A helical surface crowded with lysines poses an awkward chemical problem: its flexible, charged side chains are comfortable in water, and a binder must compensate them for any water it displaces. The target here, an LTXXQ motif family protein from Bacteroidota, presented such a surface, interspersed with polar and hydrophobic residues.

Target sequence: MTFTNVSAQAKKLKDTTPEQRAKMQTEWMTTKLALNTSQIQKVSALNLQYAQKNEPIIQSSENKLSKFKKLKALQKEKSNALSQILDAAQYQKYQEIKDQMIQTLKEKRK

Starting antibody Fv: VH: QVQLVQSGAEVKKPGASVKVSCKASGYTFTSHDIHWVRQAPGQGLEWMGYIHPGMGVTKYNEKFRGKATMTSDTSASTAYMELSSLRSDDTAVYYCAREAETSDAFAYWGQGTTVTVSS VL: DIVMTQSPSTLSASVGDRVTITCKASQDILYNLAWYQQKPGKAPKLLISDANTLESGVPSRFSGSGSGTEFTLTISSLQPDDFATYFCQQYFLYPRTFGQGTKLEIK

Predicted complex (target, then binder):
């Protein structure tokens, strides 16, 4: 999958299933956070649960900003639940990845 | 039903330490950060840092690194903030706060703890 | 650190007036902004989250608008209970930062 394919796939988020999105996110988290087998099972279930909650928002006719706010709210709930699954080092790393993304956006918005 | 109840007012001399408590109820204590915010007399609000009680992870405003120490006791559903080497300009009301369920805004606040540092 | 600047610092108004308080961020914070009301001796109370989302139990005369770097809090018809100090606060980046406050006074 190239950058062009990632961009096109982002525009076609409505064409993916919740199961597909959850699987992709679980694979990403497994690699980035070095999840163990028990954690993979729990994270996989959580990712599917929230992908399913996100689905009606993704498929809705709402404007982009409204969708973004609702998806962000669900992401916050999910992040709080992740604190029950991840250990301290993994949680720290998860937060660092988020901070790095925000810092990159900050630098580009000047 | 989320409730944050703080310890009572403290009067301290310069050089002393103080430990403020924040007892939480009405939610899963280990699932949410507890933030600390100070307000000097007649002044605005200043974010000091947070602790995640389940993980013990802390983040400090750099201004308060070395001055404030944030801890928690999960069995008591209580967060603590200790201020060391108190000076007169540490005189303030200290609040604990918790984020909303769906945003990073502070939806829940303790009643505040007044710390007065005087000779 | 993101600097939040409120204007005016003090606002005198009468019951029934429409009042507007502004908050400017030193950089783009998208819609990551809250408005709080604080009365003397009391903790702040959250009024608005995500720039324009009214919190449960907050009267509908309160509204928020803006995004990016410029935000407003509006009270459409001022009531006696609304005389207080108002703070904006950004939560786009750490450290979280507040505006210096706007004191809304009778007259």
């Amino acid at each position: 999958m190239t950058f062009t394919n990632v961009s096109a796939q982002a525009k076609k988020l409505k064409d993916t299933t919740p199961e597909q999105r959850a699987k992709m996110q679980t694979e990403w988290m497994t690699t980035k956070l070095a999840l163990n087998t028990s954690q993979i099972q729990k994270v996989s279930a959580l990712n599917l649960q929230y992908a399913q909650k996100n689905e009606p928002i993704i498929q809705s006719s709402e404007n982009k900003l409204s969708k973004f706010k609702k998806l962000k709210a669900l992401q916050k709930e999910k992040s709080n639940a992740l604190s029950q699954i991840l250990d301290a080092a993994q949680y720290q790393k998860y937060q660092e990845i988020k901070d790095q993304m925000i810092q990159t956006l900050k630098e580009k918005r000047k | 039903q989320v409730q944050l109840v703080q310890s009572g007012a403290e009067v301290k001399k310069p050089g002393a330490s103080v430990k403020v408590s924040c007892k939480a109820s009405g939610y899963t204590f280990t699932s949410h950060d507890i933030h600390w915010v100070r307000q000097a007399p007649g002044q605005g609000l200043e974010w000091m840092g947070y602790i995640h009680p389940g993980m013990g992870v802390t983040k400090y405003n750099e201004k308060f690194r070395g001055k404030a120490t944030m801890t928690s006791d999960t069995s008591a559903s209580t967060a603590y903030m200790e201020l060391s080497s108190l000076r007169s300009d540490d005189t303030a009301v200290y609040y604990c706060a918790r984020e909303a369920e769906t945003s990073d805004a502070f939806a829940y606040w303790g009643q505040g703890t007044t710390v007065t540092v005087s000779s | 650190d993101i600097v939040m600047t409120q204007s005016p610092s003090t606002l005198s108004a009468s019951v029934g007036d429409r009042v507007t308080i502004t908050c400017k961020a030193s950089q783009d914070i998208l819609y990551n902004l809250a408005w709080y009301q604080q009365k003397p001796g009391k903790a702040p109370k959250l009024l608005i989250s995500d720039a324009n989302t009214l919190e449960s139990g907050v009267p509908s005369r309160f509204s928020g608008s803006g995004s990016g770097t410029e935000f407003t809090l509006t009270i459409s018809s001022l009531q006696p209970d609304d005389f207080a100090t108002y703070f904006c606060q950004q939560y786009f980046l750490y450290p979280r930062t507040f505006g210096q406050g706007t004191k809304l006074e009778i007259k």

Structures and the effects of mutations were computationally predicted, not measured. Numbering is sequential along each chain. Antibody residues are labelled HC (heavy chain) or LC (light chain), and unlabelled residues belong to the target. Each step began from the baseline, the best design up to that point.

The first step changed HC methionine 55, which lay against Ser83, Asp87, Ala88 and Tyr91, to leucine. The prediction was that this variant may well bind more tightly, and it became the baseline. Leucine kept the same neighbours, so its less flexible side chain perhaps filled the space at a lower entropic cost.

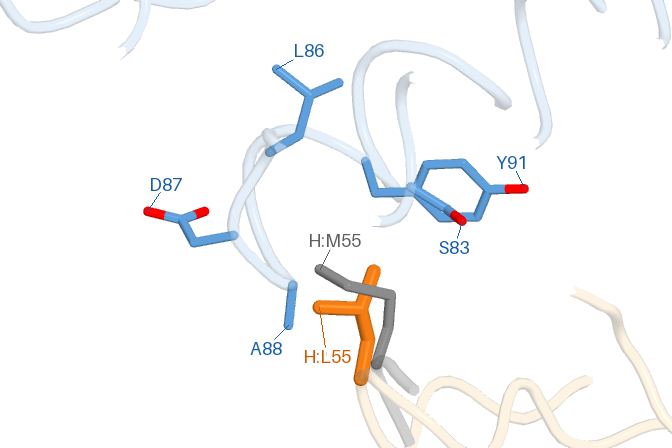
HC methionine 55 (gray) to leucine (orange), with target Ser83, Ala88 and Tyr91 (blue). In every panel, a dashed line is a polar contact in that particular model; the text goes by what most predictions agree on, which may be fewer bonds.

LC aspartate 28, which grazed Lys106 and Arg109, was lengthened to glutamate. The computed verdict: probably a far worse binder. The antibody could not be placed reliably. Since the charge was unchanged, the extra length was the likely problem.

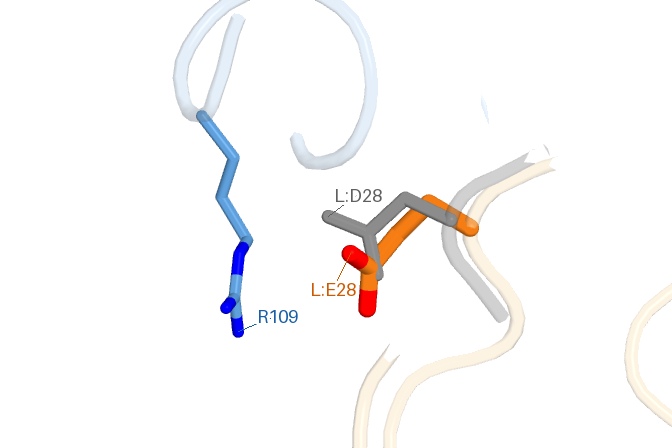
LC aspartate 28 to glutamate, near Arg109.

HC histidine 52, resting on Ser83 and hydrogen-bonded to it, became asparagine. From the prediction, I'd call this a heavy loser for binding. No dependable complex emerged; a small amide may have been a poor substitute for the ring's shape.

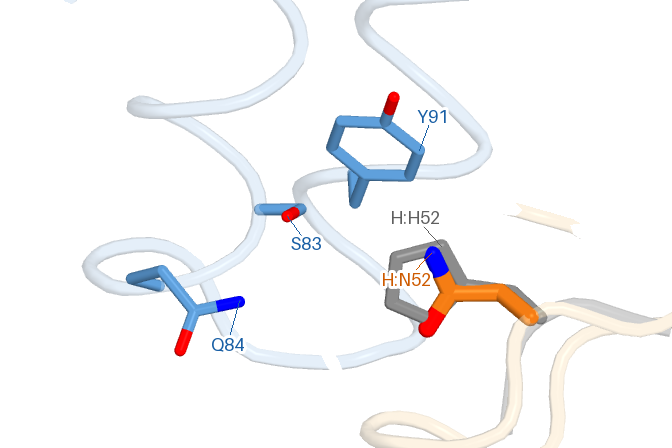
HC histidine 52 to asparagine, near Ser83 and Tyr91.

HC serine 31, which touched Gln84, was changed to aspartate. Under this mutation, the interface was expected to become much weaker. Its geometry was uncertain, but partly burying a charge beside a neutral side chain could have been costly.

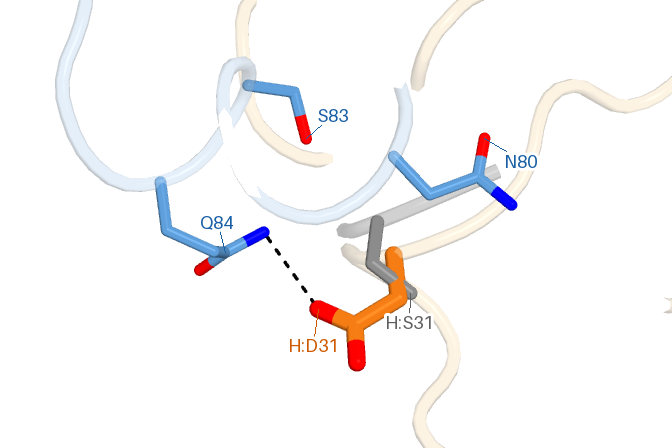
HC serine 31 to aspartate, near Asn80 and Gln84.

The next step examined LC leucine 30 to asparagine, at a contact with Arg109. Predicted binding was sharply diminished, with no trustworthy arrangement of the partners. Arginine has a hydrocarbon stem, which plausibly suited a nonpolar neighbour.

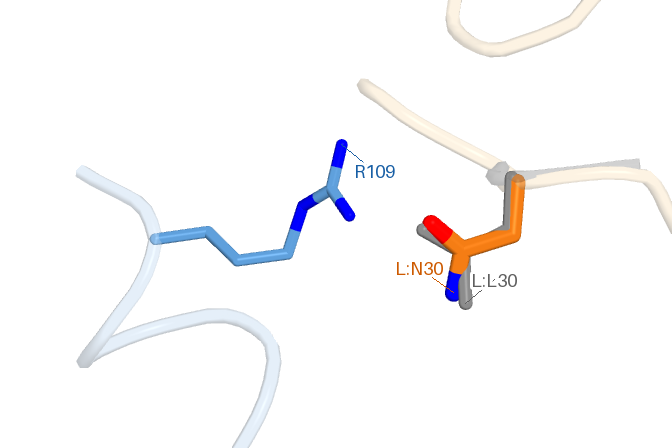
LC leucine 30 to asparagine, overlaid on the earlier complex near Arg109.

HC serine 31, still against Gln84, was then changed to asparagine. Taken alone, this variant seemed likely to bind less tightly than the baseline, according to the prediction. Asparagine hydrogen-bonded to Gln84, and LC Thr53 to Lys69, but bonds from HC Thr30 to Gln84 and HC His32 to Asn80 disappeared. The losses apparently outweighed the gains.

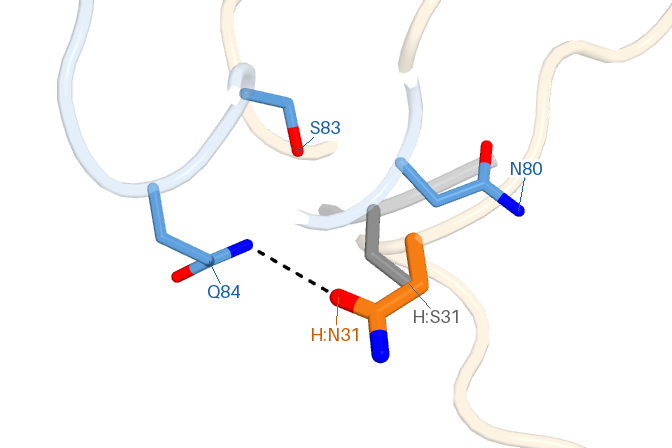
HC serine 31 to asparagine, near Asn80 and Gln84.

HC serine 103 to glycine was paired with LC tyrosine 31 to glutamine. The serine only brushed Lys76, whereas the tyrosine spread across Leu65, Phe68, Lys69 and Lys72. The pair was modelled as probably a much poorer binder, and its placement was unresolved. Losing the broad ring was a plausible cause, though glycine could also have loosened its loop.

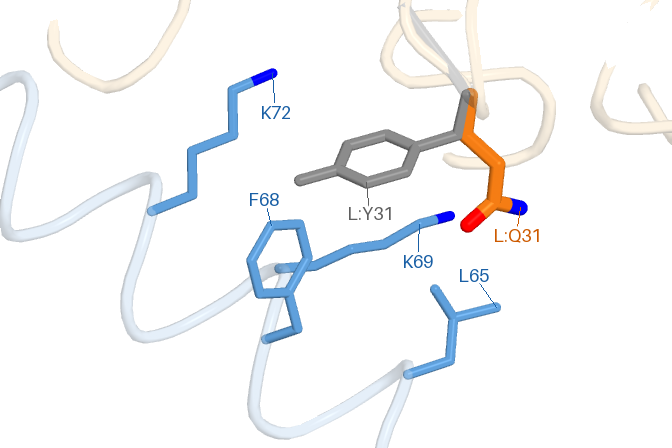
LC tyrosine 31 to glutamine, overlaid on the earlier complex near Leu65 and Phe68.

HC threonine 30 to serine and HC histidine 52 to glutamine altered the hydrogen-bond partners of Gln84 and Ser83, respectively. I'd count the combination a large loss for predicted binding. Both replacements could form hydrogen bonds in principle, but no reliable structure showed whether they did.

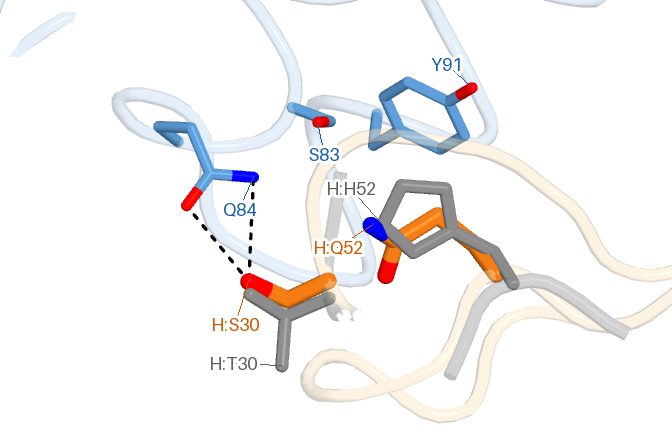
HC threonine 30 to serine and histidine 52 to glutamine, near Ser83 and Gln84.

LC tyrosine 31, on its patch around Leu65 and Phe68, next became histidine. The modelled interface grew far weaker, leaving the contacts uncertain. Aromaticity alone seemed insufficient: a smaller, more polar ring probably covered this patch poorly.

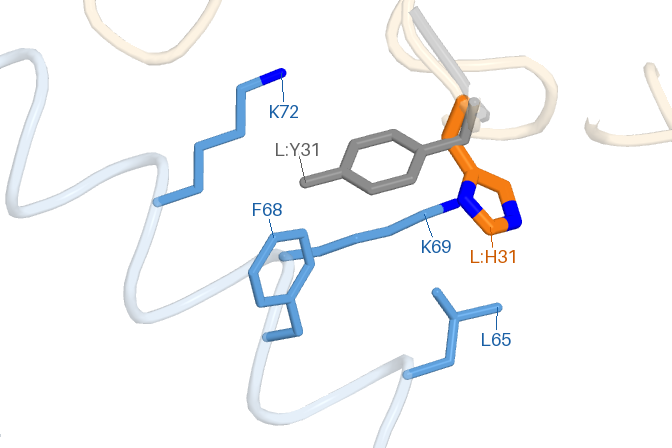
LC tyrosine 31 to histidine, overlaid on the earlier complex near Leu65 and Phe68.

LC asparagine 52, hydrogen-bonded to Lys69, was changed to aspartate. Predicted binding was enhanced, and the mutation joined HC Leu55 in the baseline. The hydrogen bond became a salt bridge. Aspartate has nearly the shape of asparagine, so it likely added charge attraction without disturbing the fit.

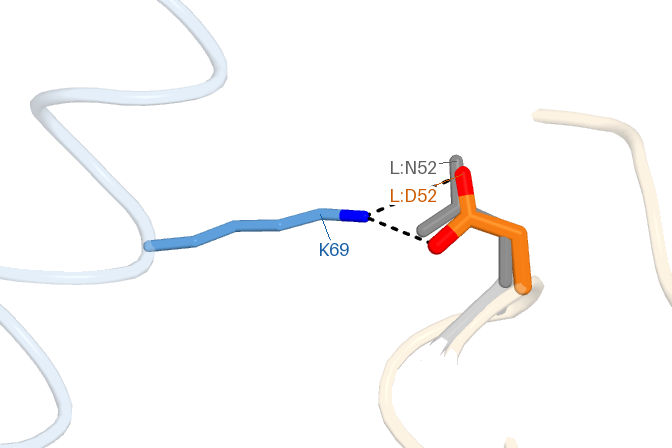
LC asparagine 52 to aspartate, near Lys69.

HC histidine 52 to asparagine returned alongside LC leucine 30 to methionine. The histidine now contacted Ser83 and Tyr91, and the leucine Arg109. The computation suggested that this variant may well bind less tightly. Methionine kept Arg109 and reached Phe68, while asparagine retained only Tyr91. HC Leu55 also lost Ser83, so poorer coverage there may have outweighed the added contact.

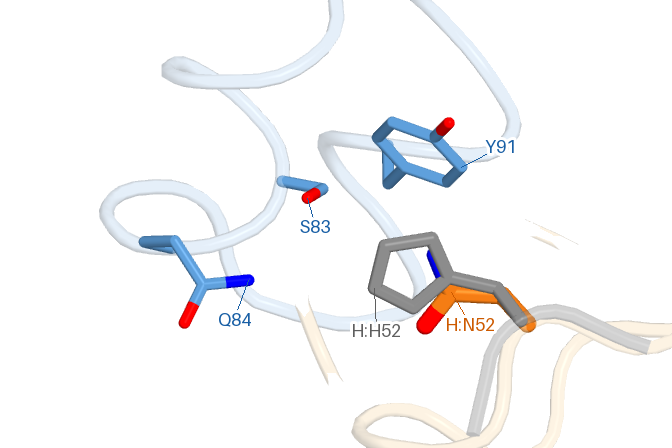
HC histidine 52 to asparagine, near Ser83, Gln84 and Tyr91.

HC threonine 102 to glycine came with LC aspartate 50 to methionine. The threonine touched Ala73; the aspartate had a backbone hydrogen bond with Lys69 and a salt bridge with Lys72. The forecast: probably a far worse binder. No credible complex was found, and either lost charge pairing or a floppier loop could have been responsible.

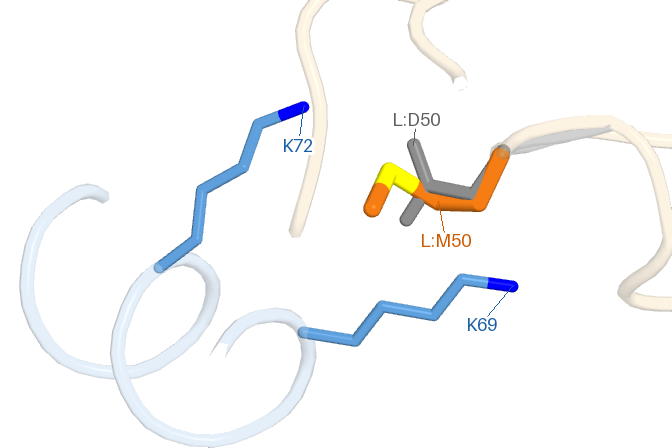
LC aspartate 50 to methionine, overlaid on the earlier complex near Lys69 and Lys72.

HC leucine 55, nestled among Ser83, Asp87, Ala88 and Tyr91, became arginine. I'd call this a loser for predicted binding. Arginine hydrogen-bonded to the backbone of Ser83, Gln84 and Leu86, while HC Val57 lost contact with Ala88. The new bonds may not have repaid the cost of stripping water from a charged group.

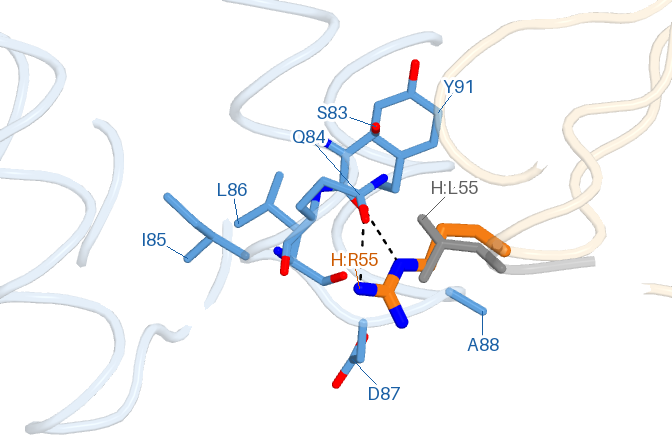
HC leucine 55 to arginine, near Ser83, Leu86 and Tyr91.

HC histidine 52 to methionine was combined with HC aspartate 104 to glutamine. The histidine met Ser83 and Tyr91, and the aspartate formed a salt bridge with Lys76. Under these mutations, the computed interface became much weaker. Its structure was unclear, and removing a ring and a charge together left their effects inseparable.

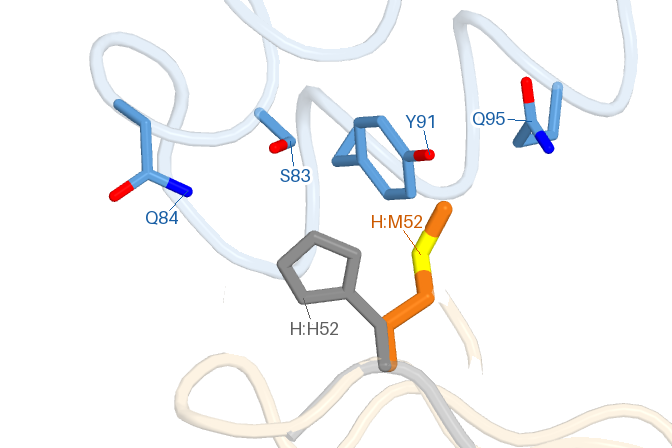
HC histidine 52 to methionine, overlaid on the earlier complex near Ser83 and Tyr91.

Another step examined HC threonine 102 to proline, at the contact with Ala73. Expected binding was greatly diminished. Proline only skimmed Ala73 and Lys76, and HC Glu101 ended up near Glu77. The constrained backbone may have reshaped the loop and brought like charges together.

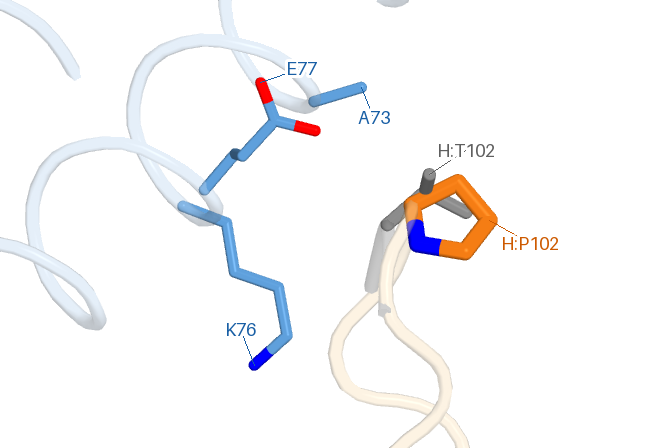
HC threonine 102 to proline, near Ala73, Lys76 and Glu77.

HC leucine 55 to tyrosine, beside Ala88 and Tyr91, was paired with LC leucine 93 to arginine, beside Gln103. The prediction was that this variant may well bind far less tightly. No reliable contacts were available to explain it, though added bulk and a positive charge facing a basic surface were both suspects.

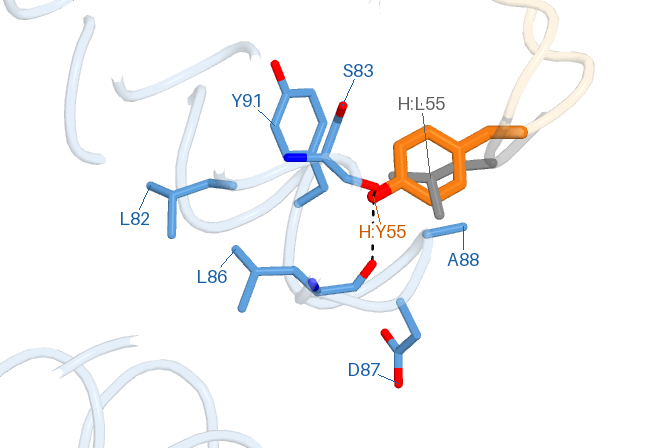
HC leucine 55 to tyrosine, near Ser83, Ala88 and Tyr91.

HC serine 31 to asparagine was combined with HC serine 103 to aspartate. By now the first serine only grazed Asn80, Ser83 and Gln84, and the second Lys76. The computed verdict was probably a better binder, and both mutations entered the baseline. Asparagine hydrogen-bonded to Gln84, and aspartate made a backbone hydrogen bond with Lys76. The LC gained packing against Leu65 and Phe68, although HC Thr30 lost its backbone bond with Gln84 and HC His52 left Ser83. Extra negative charge near Lys76 may have helped, since the asparagine alone had fared worse. However, that was on an older baseline, and the aspartate was never tested alone.

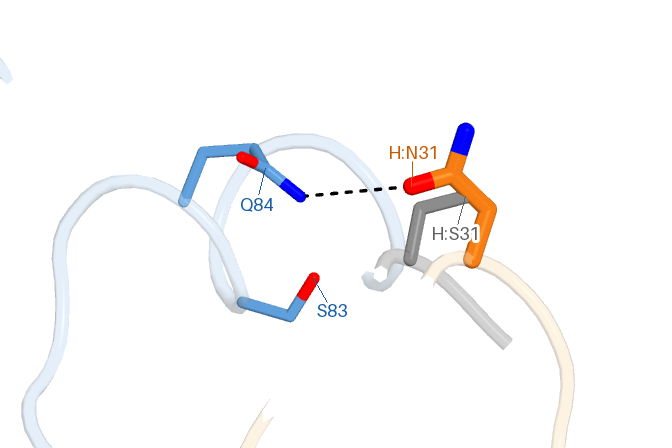
HC serine 31 to asparagine, near Ser83 and Gln84.

HC alanine 100 to lysine came with HC aspartate 103 to asparagine. The alanine lay at the fringe of Lys76, the aspartate's hydrogen-bond partner. I'd judge the pair a loss for predicted binding. Both new residues merely brushed Lys76, and the recently gained LC packing disappeared despite other contacts returning. A more positive loop probably suited this lysine less well.

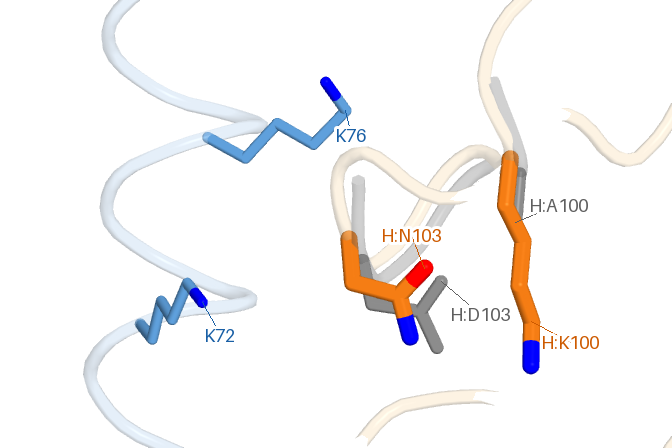
HC alanine 100 to lysine and aspartate 103 to asparagine, near Lys72 and Lys76.

The best design carried HC serine 31 to asparagine, HC methionine 55 to leucine, HC serine 103 to aspartate and LC asparagine 52 to aspartate. It was predicted to bind far better than the start, with a confidently modelled interface.

Final design: VH: QVQLVQSGAEVKKPGASVKVSCKASGYTFTNHDIHWVRQAPGQGLEWMGYIHPGLGVTKYNEKFRGKATMTSDTSASTAYMELSSLRSDDTAVYYCAREAETDDAFAYWGQGTTVTVSS VL: DIVMTQSPSTLSASVGDRVTITCKASQDILYNLAWYQQKPGKAPKLLISDADTLESGVPSRFSGSGSGTEFTLTISSLQPDDFATYFCQQYFLYPRTFGQGTKLEIK

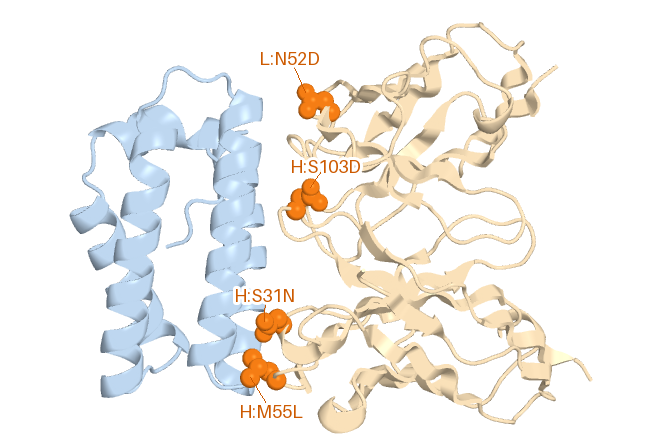
The final complex, with the target pale blue, the antibody pale orange and mutated side chains as orange spheres.

Overall, the predictions favored acidic side chains facing the target's lysines: LC Asp50 and LC Asp52 around Lys69, and HC Glu99, HC Asp103 and HC Asp104 around Lys76. For packing, they favored the broad ring of LC Tyr31 over Leu65 and Phe68, a compact hydrophobe at HC 55 near Ala88, and HC His52 beside Tyr91. LC Phe92 and LC Leu93 covered Ile102. Near Gln84 they preferred a neutral polar residue at HC 31, with asparagine improving the design only in combination.

They disfavored lengthening LC Asp28, making LC Leu30 polar, replacing the LC Tyr31 or HC His52 rings, and introducing arginine at HC 55 or proline at HC 102. Every combination that removed an acid facing the lysines also fared worse. New hydrogen bonds alone did not ensure better predicted binding; matching charge while preserving the local fit was the more promising pattern.